The target is a metallophosphoesterase from Imperialibacter.

Target sequence: MKIQFASDLHLEMAPNSIWMEENSLIPSADILILAGDITHLHEDWFREPYFDTLSSQFKKVYMIAGNHEFYRYSFDIEGLFPSMKIQVRKNIVYLNNQVIKQGNVRLLFTTLFTHITNHKFIDPRMNDFRVSKYKDERFSTHEYNECHALCLAFLKTALAKPFEGKTVVVSHHAPYPPYYCDYPDSMSLNEAFHTDLLWLTEKNKIDHWIHGHTHHNQVPLTIGKTTFHTNQLGYTVANEHGAFRRDMVLEI

Starting binder sequence: MTKEELIEEGRRLLRMYGSGIFPDLEDLKEIAKGLAEYVDPSLKEYVDEIDDSMNAVDALVMIMMRL

Predicted complex (target, then binder):
């Protein structure tokens, strides 16, 4: 089975929308996975013509939210929990904390978040805690940690169920420590990008893990029995898109 | 700052924003105004009126697109 994937398209940014119009995805599988930071969830987001294009090109599209979906207070982060499913088109869905089975493949979808310990340093320095809302109030690093705990509980529960086929996890946030990346880390802010779930991949059979958020692509990373994948557009105006592939496919 | 230095700093500020780091509003405006000189100097007055970092990011992006 082939699964095409991408993330961090940031269509809320005009340069990215223009770039994607000129450099559209090349349909290379029946299933497309979008691993967050696709666009802002504003009140008319379902009218975006981009979703009509995706609906015509793919048999099924699965999307998760990243952190940028909630910017400008447009959608409450509480709406992700305990799980979420929003029908965008008849063949396109936004998901959080959902299991999808496709033949012998189990797909686990979760935004994930991370666990922050340095609250006083990170809270005033991250956009997430200035321009997002949770339960109709400012999103804080403490609520951020509650969101992560709920996403992690979902993963534990889903992975505890026996499954004979292949397991693929899709998150927005990175599930391994930053020292596995081949780019300089953001030492004091790494807690907002990475969470160490390698113990979970050792304890459970997870064949593949797709994520985004870091805006840096590298060759697939294999740690133990799990291979981690990215295909992030990032900000085109900042030249983050050089390694992005319009036809990136995972063969399972 | 040279044009090239302003472009490099503009990219750095946008990478901060994209990673979720809240850029300093006055830094965004200073770089946007410096780059406006090479695109349309009348944009300096528009940038001066900005009081929100997300709107300042949008302005910087728009100006950098036109370089």
């Amino acid at each position: 089975m082939k699964i095409q994937f991408a993330s961090d398209l940031h269509l809320e940014m005009a340069p990215n929308s223009i770039w994607m119009e000129e450099n559209s995805l090349i349909p290379s599988a029946d299933i497309l996975i979008l691993a967050g930071d696709i666009t802002h969830l504003h009140e008319d987001w379902f009218r975006e013509p981009y979703f009509d294009t995706l609906s015509s090109q793919f048999k099924k599209v699965y999307m998760i939210a990243g952190n940028h979906e909630f910017y400008r207070y447009s959608f409450d982060i509480e709406g992700l929990f305990p799980s979420m499913k929003i029908q965008v088109r008849k063949n396109i869905v936004y998901l959080n904390n959902q299991v999808i089975k496709q033949g012998n493949v189990r797909l686990l979808f979760t935004t994930l978040f991370t666990h922050i310990t340095n609250h006083k340093f990170i809270d005033p320095r991250m956009n997430d805690f200035r321009v997002s809302k949770y339960k109709d109030e400012r999103f804080s690093t403490h609520e951020y940690n509650e969101c992560h705990a709920l996403c992690l509980a979902f993963l534990k529960t889903a992975l505890a169920k026996p499954f004979e086929g292949k397991t693929v996890v899709v998150s927005h946030h990175a599930p391994y420590p930053p020292y596995y990346c081949d780019y300089p880390d953001s030492m004091s802010l790494n807690e907002a990008f990475h969470t160490d779930l390698l113990w979970l991949t050792e304890k459970n059979k997870i064949d593949h893990w797709i994520h985004g958020h870091t805006h840096h692509n590298q060759v697939p990373l294999t740690i133990g029995k799990t291979t981690f994948h990215t295909n992030q557009l990032g900000y085109t105006v900042a030249n983050e898109h050089g390694a992005f592939r319009r036809d990136m496919v995972l063969e399972i | 700052m040279t044009k090239e230095e302003l472009i490099e700093e503009g990219r750095r500020l946008l990478r901060m924003y994209g990673s979720g780091i809240f850029p300093d509003l006055e830094d965004l405006k200073e770089i946007a105004k410096g780059l406006a000189e090479y695109v349309d100097p009348s944009l300096k007055e528009y940038v001066d009126e900005i009081d929100d970092s997300m709107n300042a990011v949008d302005a910087l992006v728009m100006i950098m697109m036109r370089l």

All structures and binding changes described here were predicted by computation rather than measured.

Trial 1 made the substitution Val61Tyr in helix 4 of the starting binder, the initial template, where the valine lay against the target's Met13 and Pro15. Predicted affinity fell. The variant could not be placed reliably on the target, so its contacts were unknown, but an aromatic ring was probably too large for this spot.

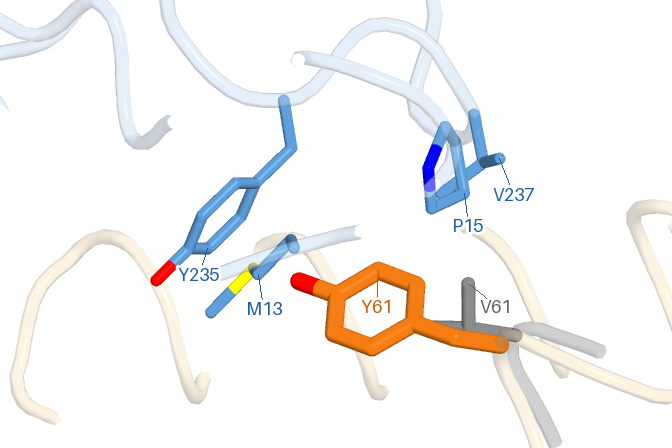
Val61Tyr is shown near target Met13 and Pro15, with the old side chain gray, the new one orange and target residues blue. The close-ups each come from a single predicted structure, whose polar contacts are dashed; the discussion ignores those that don't recur across predictions.

Trial 2 tested Arg15Glu in helix 1. The arginine touched target Ala238 and Glu240 and hydrogen-bonded to the Ala238 backbone. Computed binding went down, and no dependable complex emerged. Glutamate could not donate that hydrogen bond and may also have been repelled by Glu240.

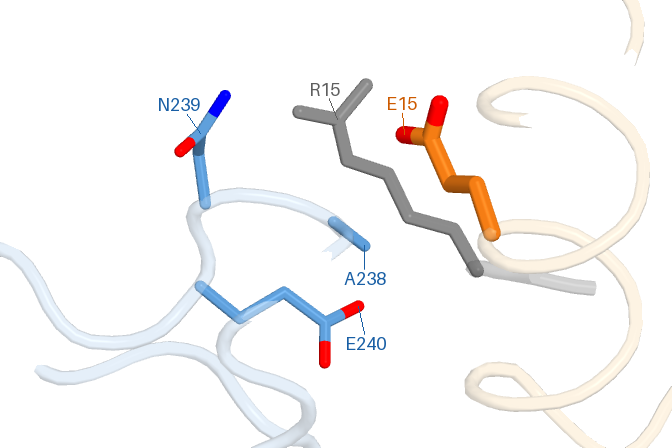
Arg15Glu is shown beside target Ala238, Asn239 and Glu240.

In trial 3, Met54Ala shortened a helix 4 side chain that rested on target Tyr71, Arg72 and Val131. The calculation disfavored it and left the binding geometry uncertain. A lone methyl group presumably could not cover the surface that methionine had reached.

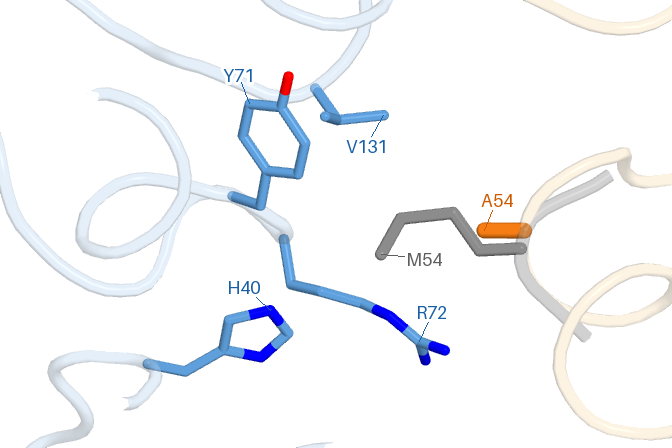
Met54Ala is shown with target Tyr71, Arg72 and Val131.

Trial 4 combined Gly18Ile/Gly20Val/Phe22Glu in helix 1 and the following loop. Gly18 grazed target His68, His215 and Tyr235, and Gly20 shared a backbone hydrogen bond with target Asn127. Phe22 made a similar bond with target Arg125 while leaning on Asn127 and Arg130. Predicted affinity was lower. There was no trustworthy structure and no way to separate the substitutions, although branched side chains at the glycine sites could have obstructed the backbone's close approach.

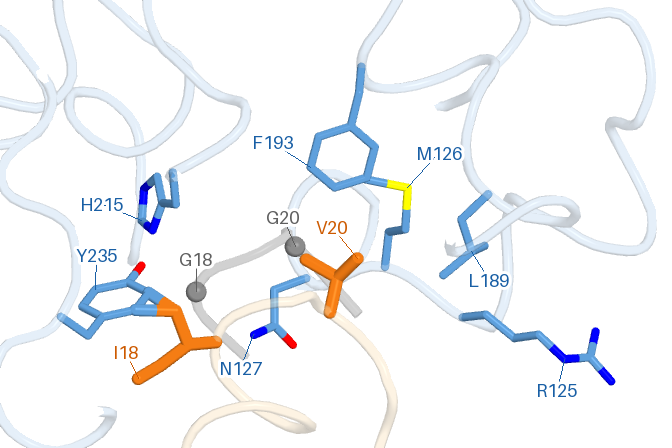
Gly18Ile and Gly20Val are shown near target Arg125, Asn127, His215 and Tyr235.

Trial 5 changed only the glycine near target His68, His215 and Tyr235, through Gly18Leu. Computed binding dropped, with no well-defined placement. The glycine's faint contacts may have marked a tight gap with no room for leucine.

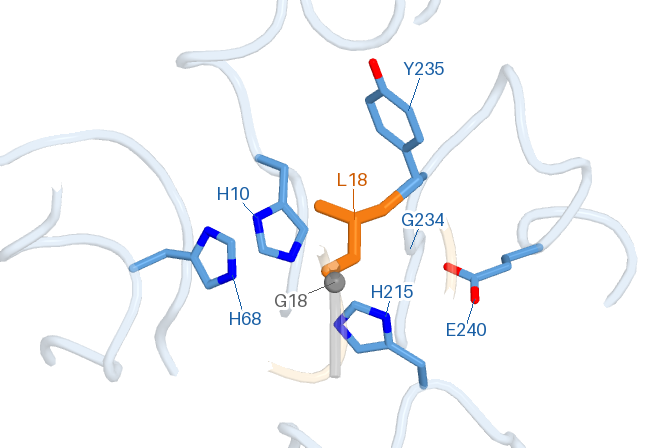
Gly18Leu is shown among target His68, His215 and Tyr235.

Tyr17Leu, in trial 6, replaced a helix 1 tyrosine that contacted target His68, Asn127 and Tyr235 and hydrogen-bonded to Asn127 through its own backbone. The variant was a poorer predicted binder. Its contacts were unresolved, but leucine probably could not reproduce the reach and flat face of the ring.

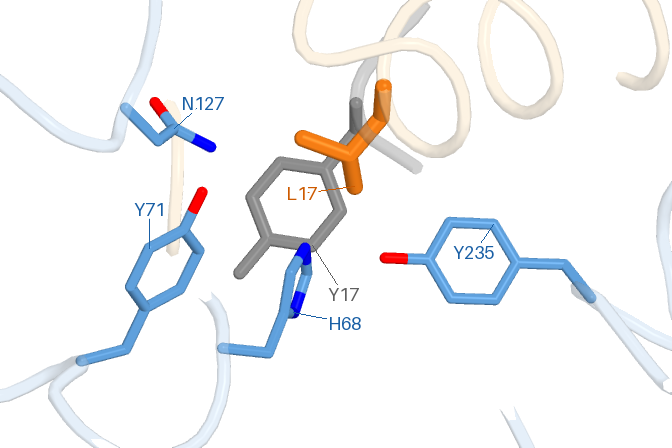
Tyr17Leu is shown with target His68, Tyr71, Asn127 and Tyr235.

Trial 7 introduced Gly18Leu/Met54Glu/Met65Glu. Besides the glycine near target His68, this replaced two helix 4 methionines: Met54 on target Tyr71, Arg72 and Val131, and Met65 on target Ala14 and Pro15. Predicted affinity fell, and the complex could not be modelled with confidence. Since Gly18Leu had been unfavorable alone, the result said little about either glutamate.

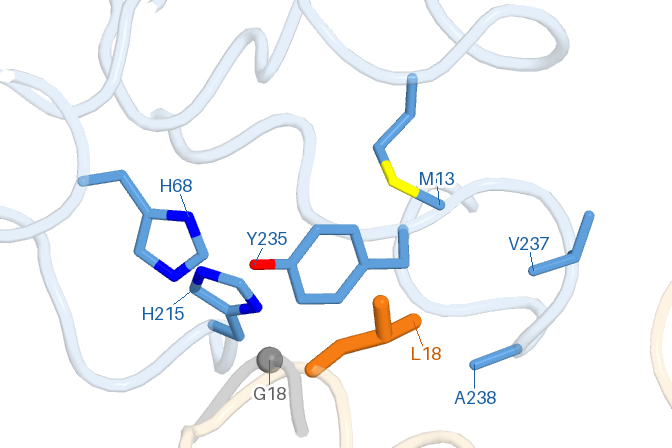
Gly18Leu is shown near target Met13, His68, His215 and Tyr235.

In trial 8, Ser19Asn/Ile21Val/Met65Lys altered the serine on target Phe193, the loop isoleucine on target Leu189 and the methionine on target Ala14 and Pro15. The set was disfavored by the calculation. Lost nonpolar contact was a plausible cause, but no reliable structure was available to assign it to any one position.

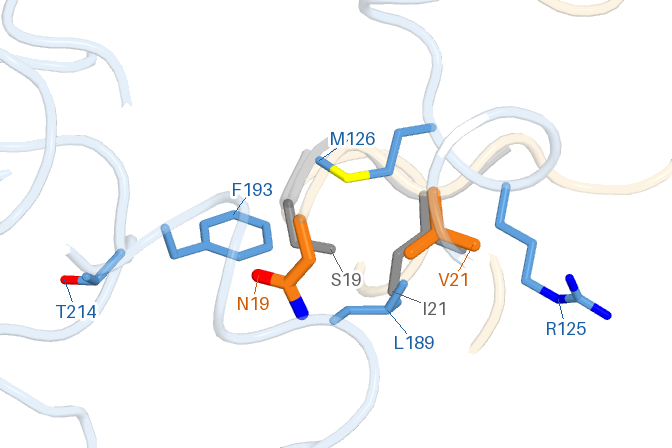
Ser19Asn and Ile21Val are shown with target Leu189 and Phe193.

Trial 9 placed Gly20Tyr in the loop, where the glycine's backbone paired with that of target Asn127. Computed binding went down, and the binder's position was uncertain. Glycine takes little room and allows unusual backbone angles, and the pairing may have needed either property.

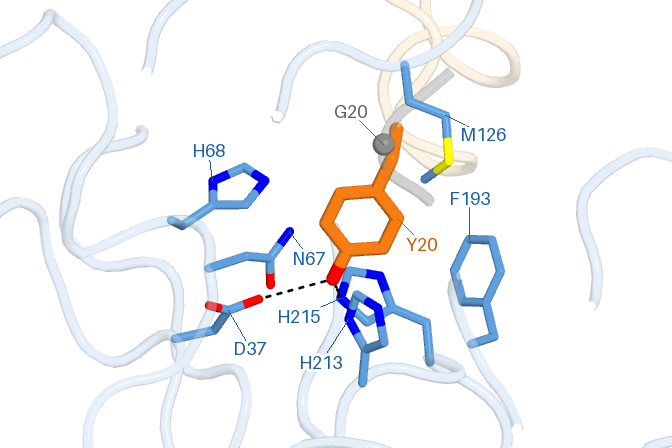
Gly20Tyr is shown among target His68, Met126, Phe193 and His213.

Trial 10 tried Gly18Lys at the glycine bordering target His68, His215 and Tyr235. Predicted affinity was lower than for the template, still the starting sequence, and no credible complex formed. A flexible, charged residue had fared like leucine, suggesting that size was the problem.

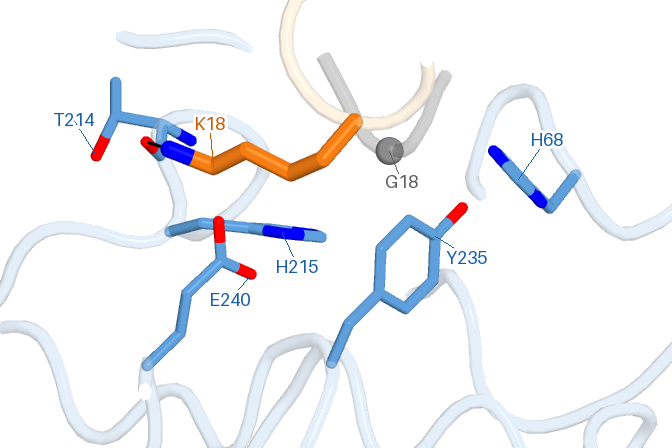
Gly18Lys is shown near target His68, His215, Tyr235 and Glu240.

Trial 11 made Met54Glu/Val61Ala/Met62Lys along helix 4. Met54 had covered target Tyr71, Arg72 and Val131, Val61 had touched target Met13 and Pro15, and Met62 had no consistent partner. Predicted affinity rose sharply, and this variant became the template. Glu54 kept the Arg72 and Val131 contacts and hydrogen-bonded to target Asn127, Ala61 touched only Pro15, and Lys62 reached target Ala14. In helix 1, Gly18 gained a backbone hydrogen bond to target His68, while Tyr17 lost its contacts with Asn127. This trial alone could not show which substitution was responsible.

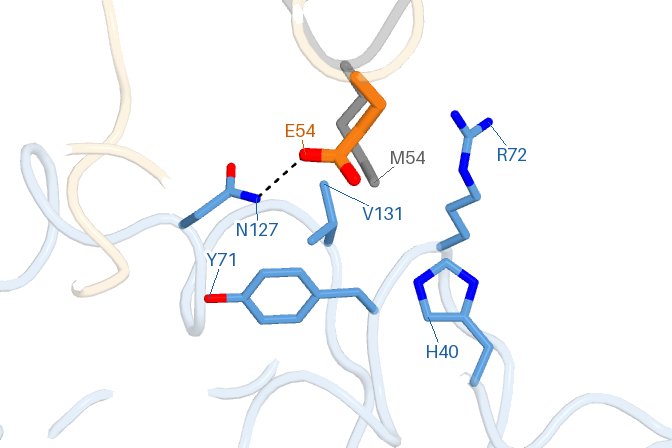
Met54Glu is shown with target Tyr71, Arg72, Asn127 and Val131.

Trial 12 applied Ala61Val to the new template, putting valine back where alanine touched target Pro15. Computed binding fell steeply. Valine regained target Met13, and binder Leu14, Tyr17 and Phe22 added contacts. However, the hydrogen bonds from binder Glu54 and Asn55 to target Asn127 and Arg72 disappeared, as did the contact of Lys62 with target Ala14. This reversal isolated Ala61 as important, probably because its small size let helix 4 seat better. Touching more target residues did not ensure stronger predicted binding.

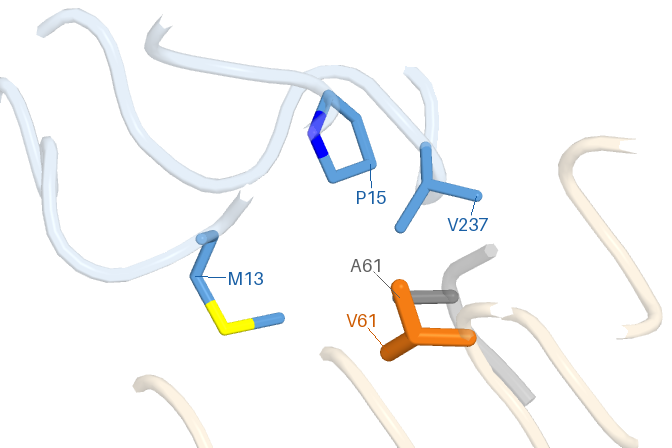
Ala61Val is shown beside target Met13, Pro15 and Val237.

Trial 13 tested Met16Phe/Gly18Met/Pro41Glu. Neither Met16 in helix 1 nor Pro41 in helix 3 had a regular target contact, whereas the Gly18 backbone hydrogen-bonded to target His68. The result was a much poorer predicted binder with no settled placement. Earlier single substitutions made Gly18Met the likeliest cause, though the other two could have contributed.

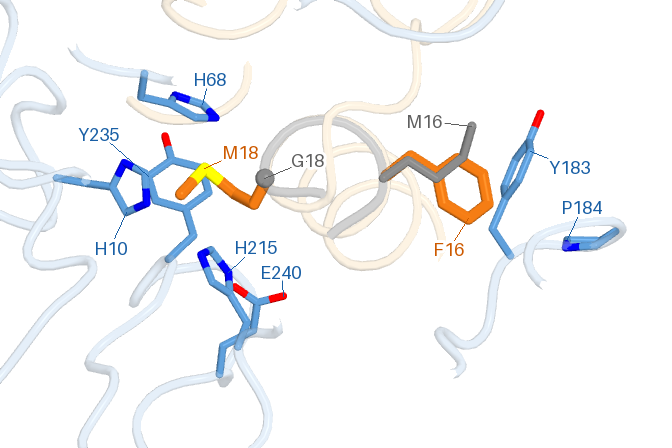
Met16Phe and Gly18Met are shown near target His68, Tyr183, His215 and Tyr235.

In trial 14, Glu54Met replaced the glutamate that touched target Arg72 and Val131 and hydrogen-bonded to Asn127. Computed binding went up, and the variant became the template, retaining Ala61 and Lys62. Methionine added contact with target Tyr71, and binder Tyr17 recovered its packing and backbone hydrogen bond with Asn127. A long nonpolar chain seemed to suit this patch better, implying that trial 11 had gained despite its glutamate.

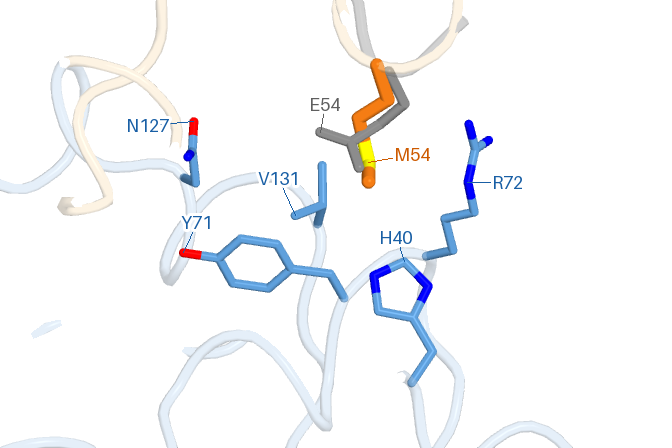
Glu54Met is shown with target Tyr71, Arg72, Asn127 and Val131.

Trial 15 combined Arg11Trp/Arg15Phe/Met54Ile. Both arginines lay on target Ala238, with Arg15 also bonding to its backbone and touching Glu240, while Met54 spanned target Tyr71, Arg72 and Val131. The calculation strongly disfavored the set and gave no reliable structure. Losing the Arg15 hydrogen bond, adding bulky rings or shortening the reach of residue 54 could each have mattered.

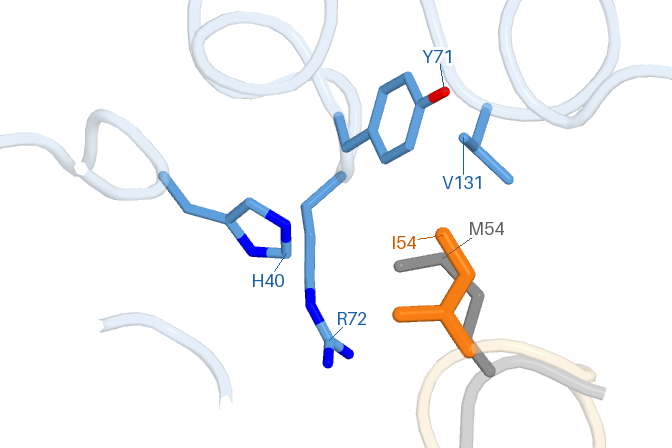
Met54Ile is shown beside target His40, Tyr71, Arg72 and Val131.

Trial 16 made Leu14Val/Phe22Met/Ala61Met. Leu14 in helix 1 skimmed target Tyr235, Val237 and Ala238, and Ala61 sat on target Pro15. Phe22 lay against target Asn127 and Arg130, its backbone bonding to Arg125 and Asn127. Predicted affinity was far lower, and the new contacts could not be established. Crowding at position 61 would fit the valine and tyrosine results, but that effect was not isolated.

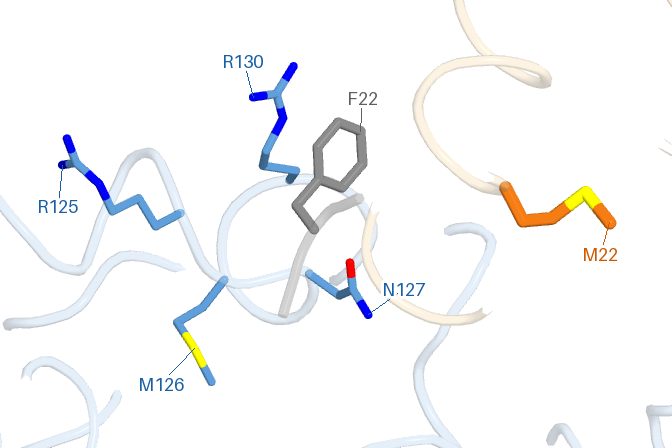
Phe22Met is shown near target Arg125, Asn127 and Arg130, with the variant overlaid on the template's pose.

Trial 17 tested Phe22Asn alone, removing the ring that lay on target Asn127 and Arg130. Predicted affinity rose, making this the template. Asn22 kept both contacts and the backbone bond to target Arg125. Binder Ile21 now made a backbone bond to Asn127, while residues 17 and 22 lost theirs and Tyr17 no longer packed there. Binder Ser53 gained a hydrogen bond to Arg130. A smaller, polar side chain may have fitted these polar neighbors better.

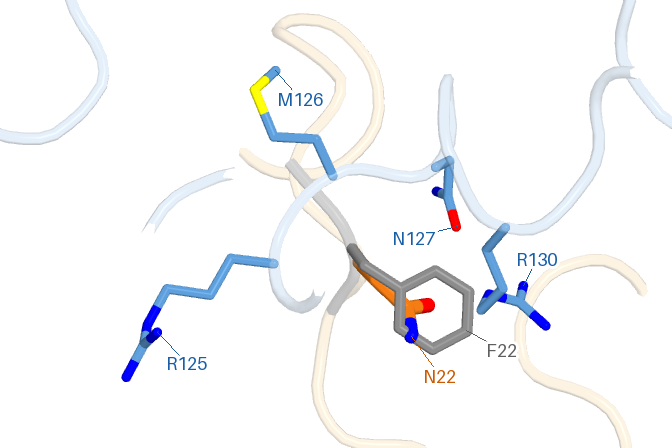
Phe22Asn is shown with target Arg125, Met126, Asn127 and Arg130.

Trial 18 introduced Ser19Phe/Asp58Asn/Met64Tyr. Ser19 touched target Phe193, while in helix 4 Asp58 formed a salt bridge with target Arg72 and Met64 brushed target Val237. Computed binding went down sharply. Phe19 contacted target Phe193 and Thr214, Tyr64 rested on Val237, and binder Arg11, Tyr17 and Val57 gained interactions. Yet Asn58 scarcely reached target Met13 and Arg72, and binder Lys62 left target Ala14. Loss of the salt bridge may have outweighed the gains, although either new ring could also have disturbed the fit.

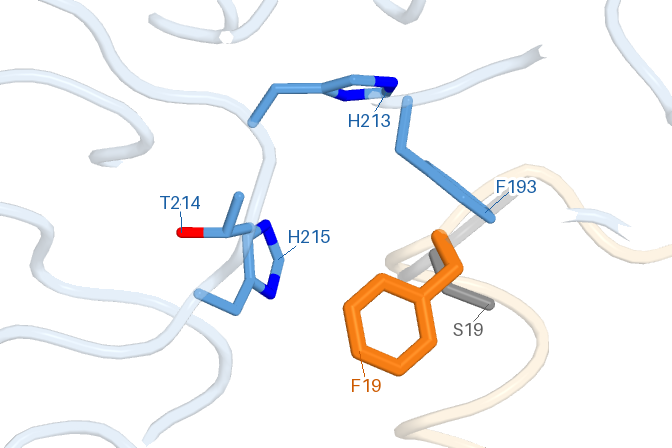
Ser19Phe is shown near target Phe193, His213, Thr214 and His215.

The best design overall came from trial 17. It carried Phe22Asn/Val61Ala/Met62Lys relative to the start, with much higher predicted affinity and a confidently modelled interface.

Final binder sequence: MTKEELIEEGRRLLRMYGSGINPDLEDLKEIAKGLAEYVDPSLKEYVDEIDDSMNAVDALAKIMMRL

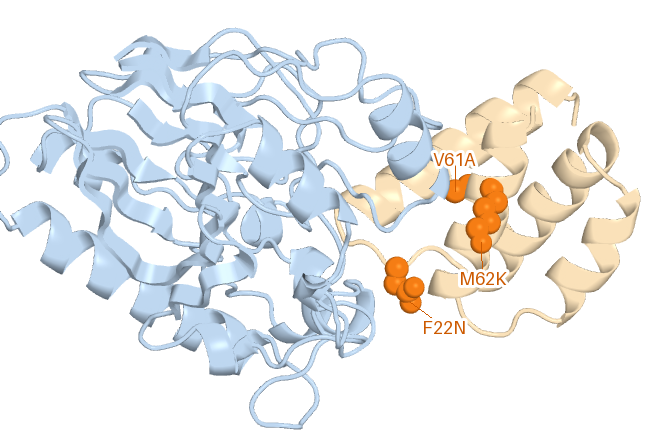
The whole final complex is shown with the target pale blue, the binder pale orange and the side chains that differ from the start as orange spheres.

The predictions favored a binder that engaged this target through helix 1, the following loop and helix 4. In helix 1, they preferred arginine at position 15, by target Ala238 and Glu240, and an aromatic tyrosine at 17, against target His68, Tyr71 and Tyr235. Glycine was preferred at 18 and 20, and the small, polar asparagine at 22, where the loop backbone hydrogen-bonded to target Arg125 and Asn127. Binder Arg11, Ser19 and Ile21 supplied further contacts but were never tested singly.

In helix 4, the predictions favored a long, nonpolar methionine at 54, over target Tyr71, Arg72 and Val131, and a small alanine at 61, against target Pro15. The best design also held target Arg72 with Asn55 and Asp58, and covered target Ala14, Pro15 and Ile18 with Lys62 and Met65, though the separate value of these contacts remained unknown. The changes most clearly disfavored were added bulk at binder positions 18, 20 and 61, charge reversal at 15, loss of the ring at 17, and a short or acidic side chain at 54.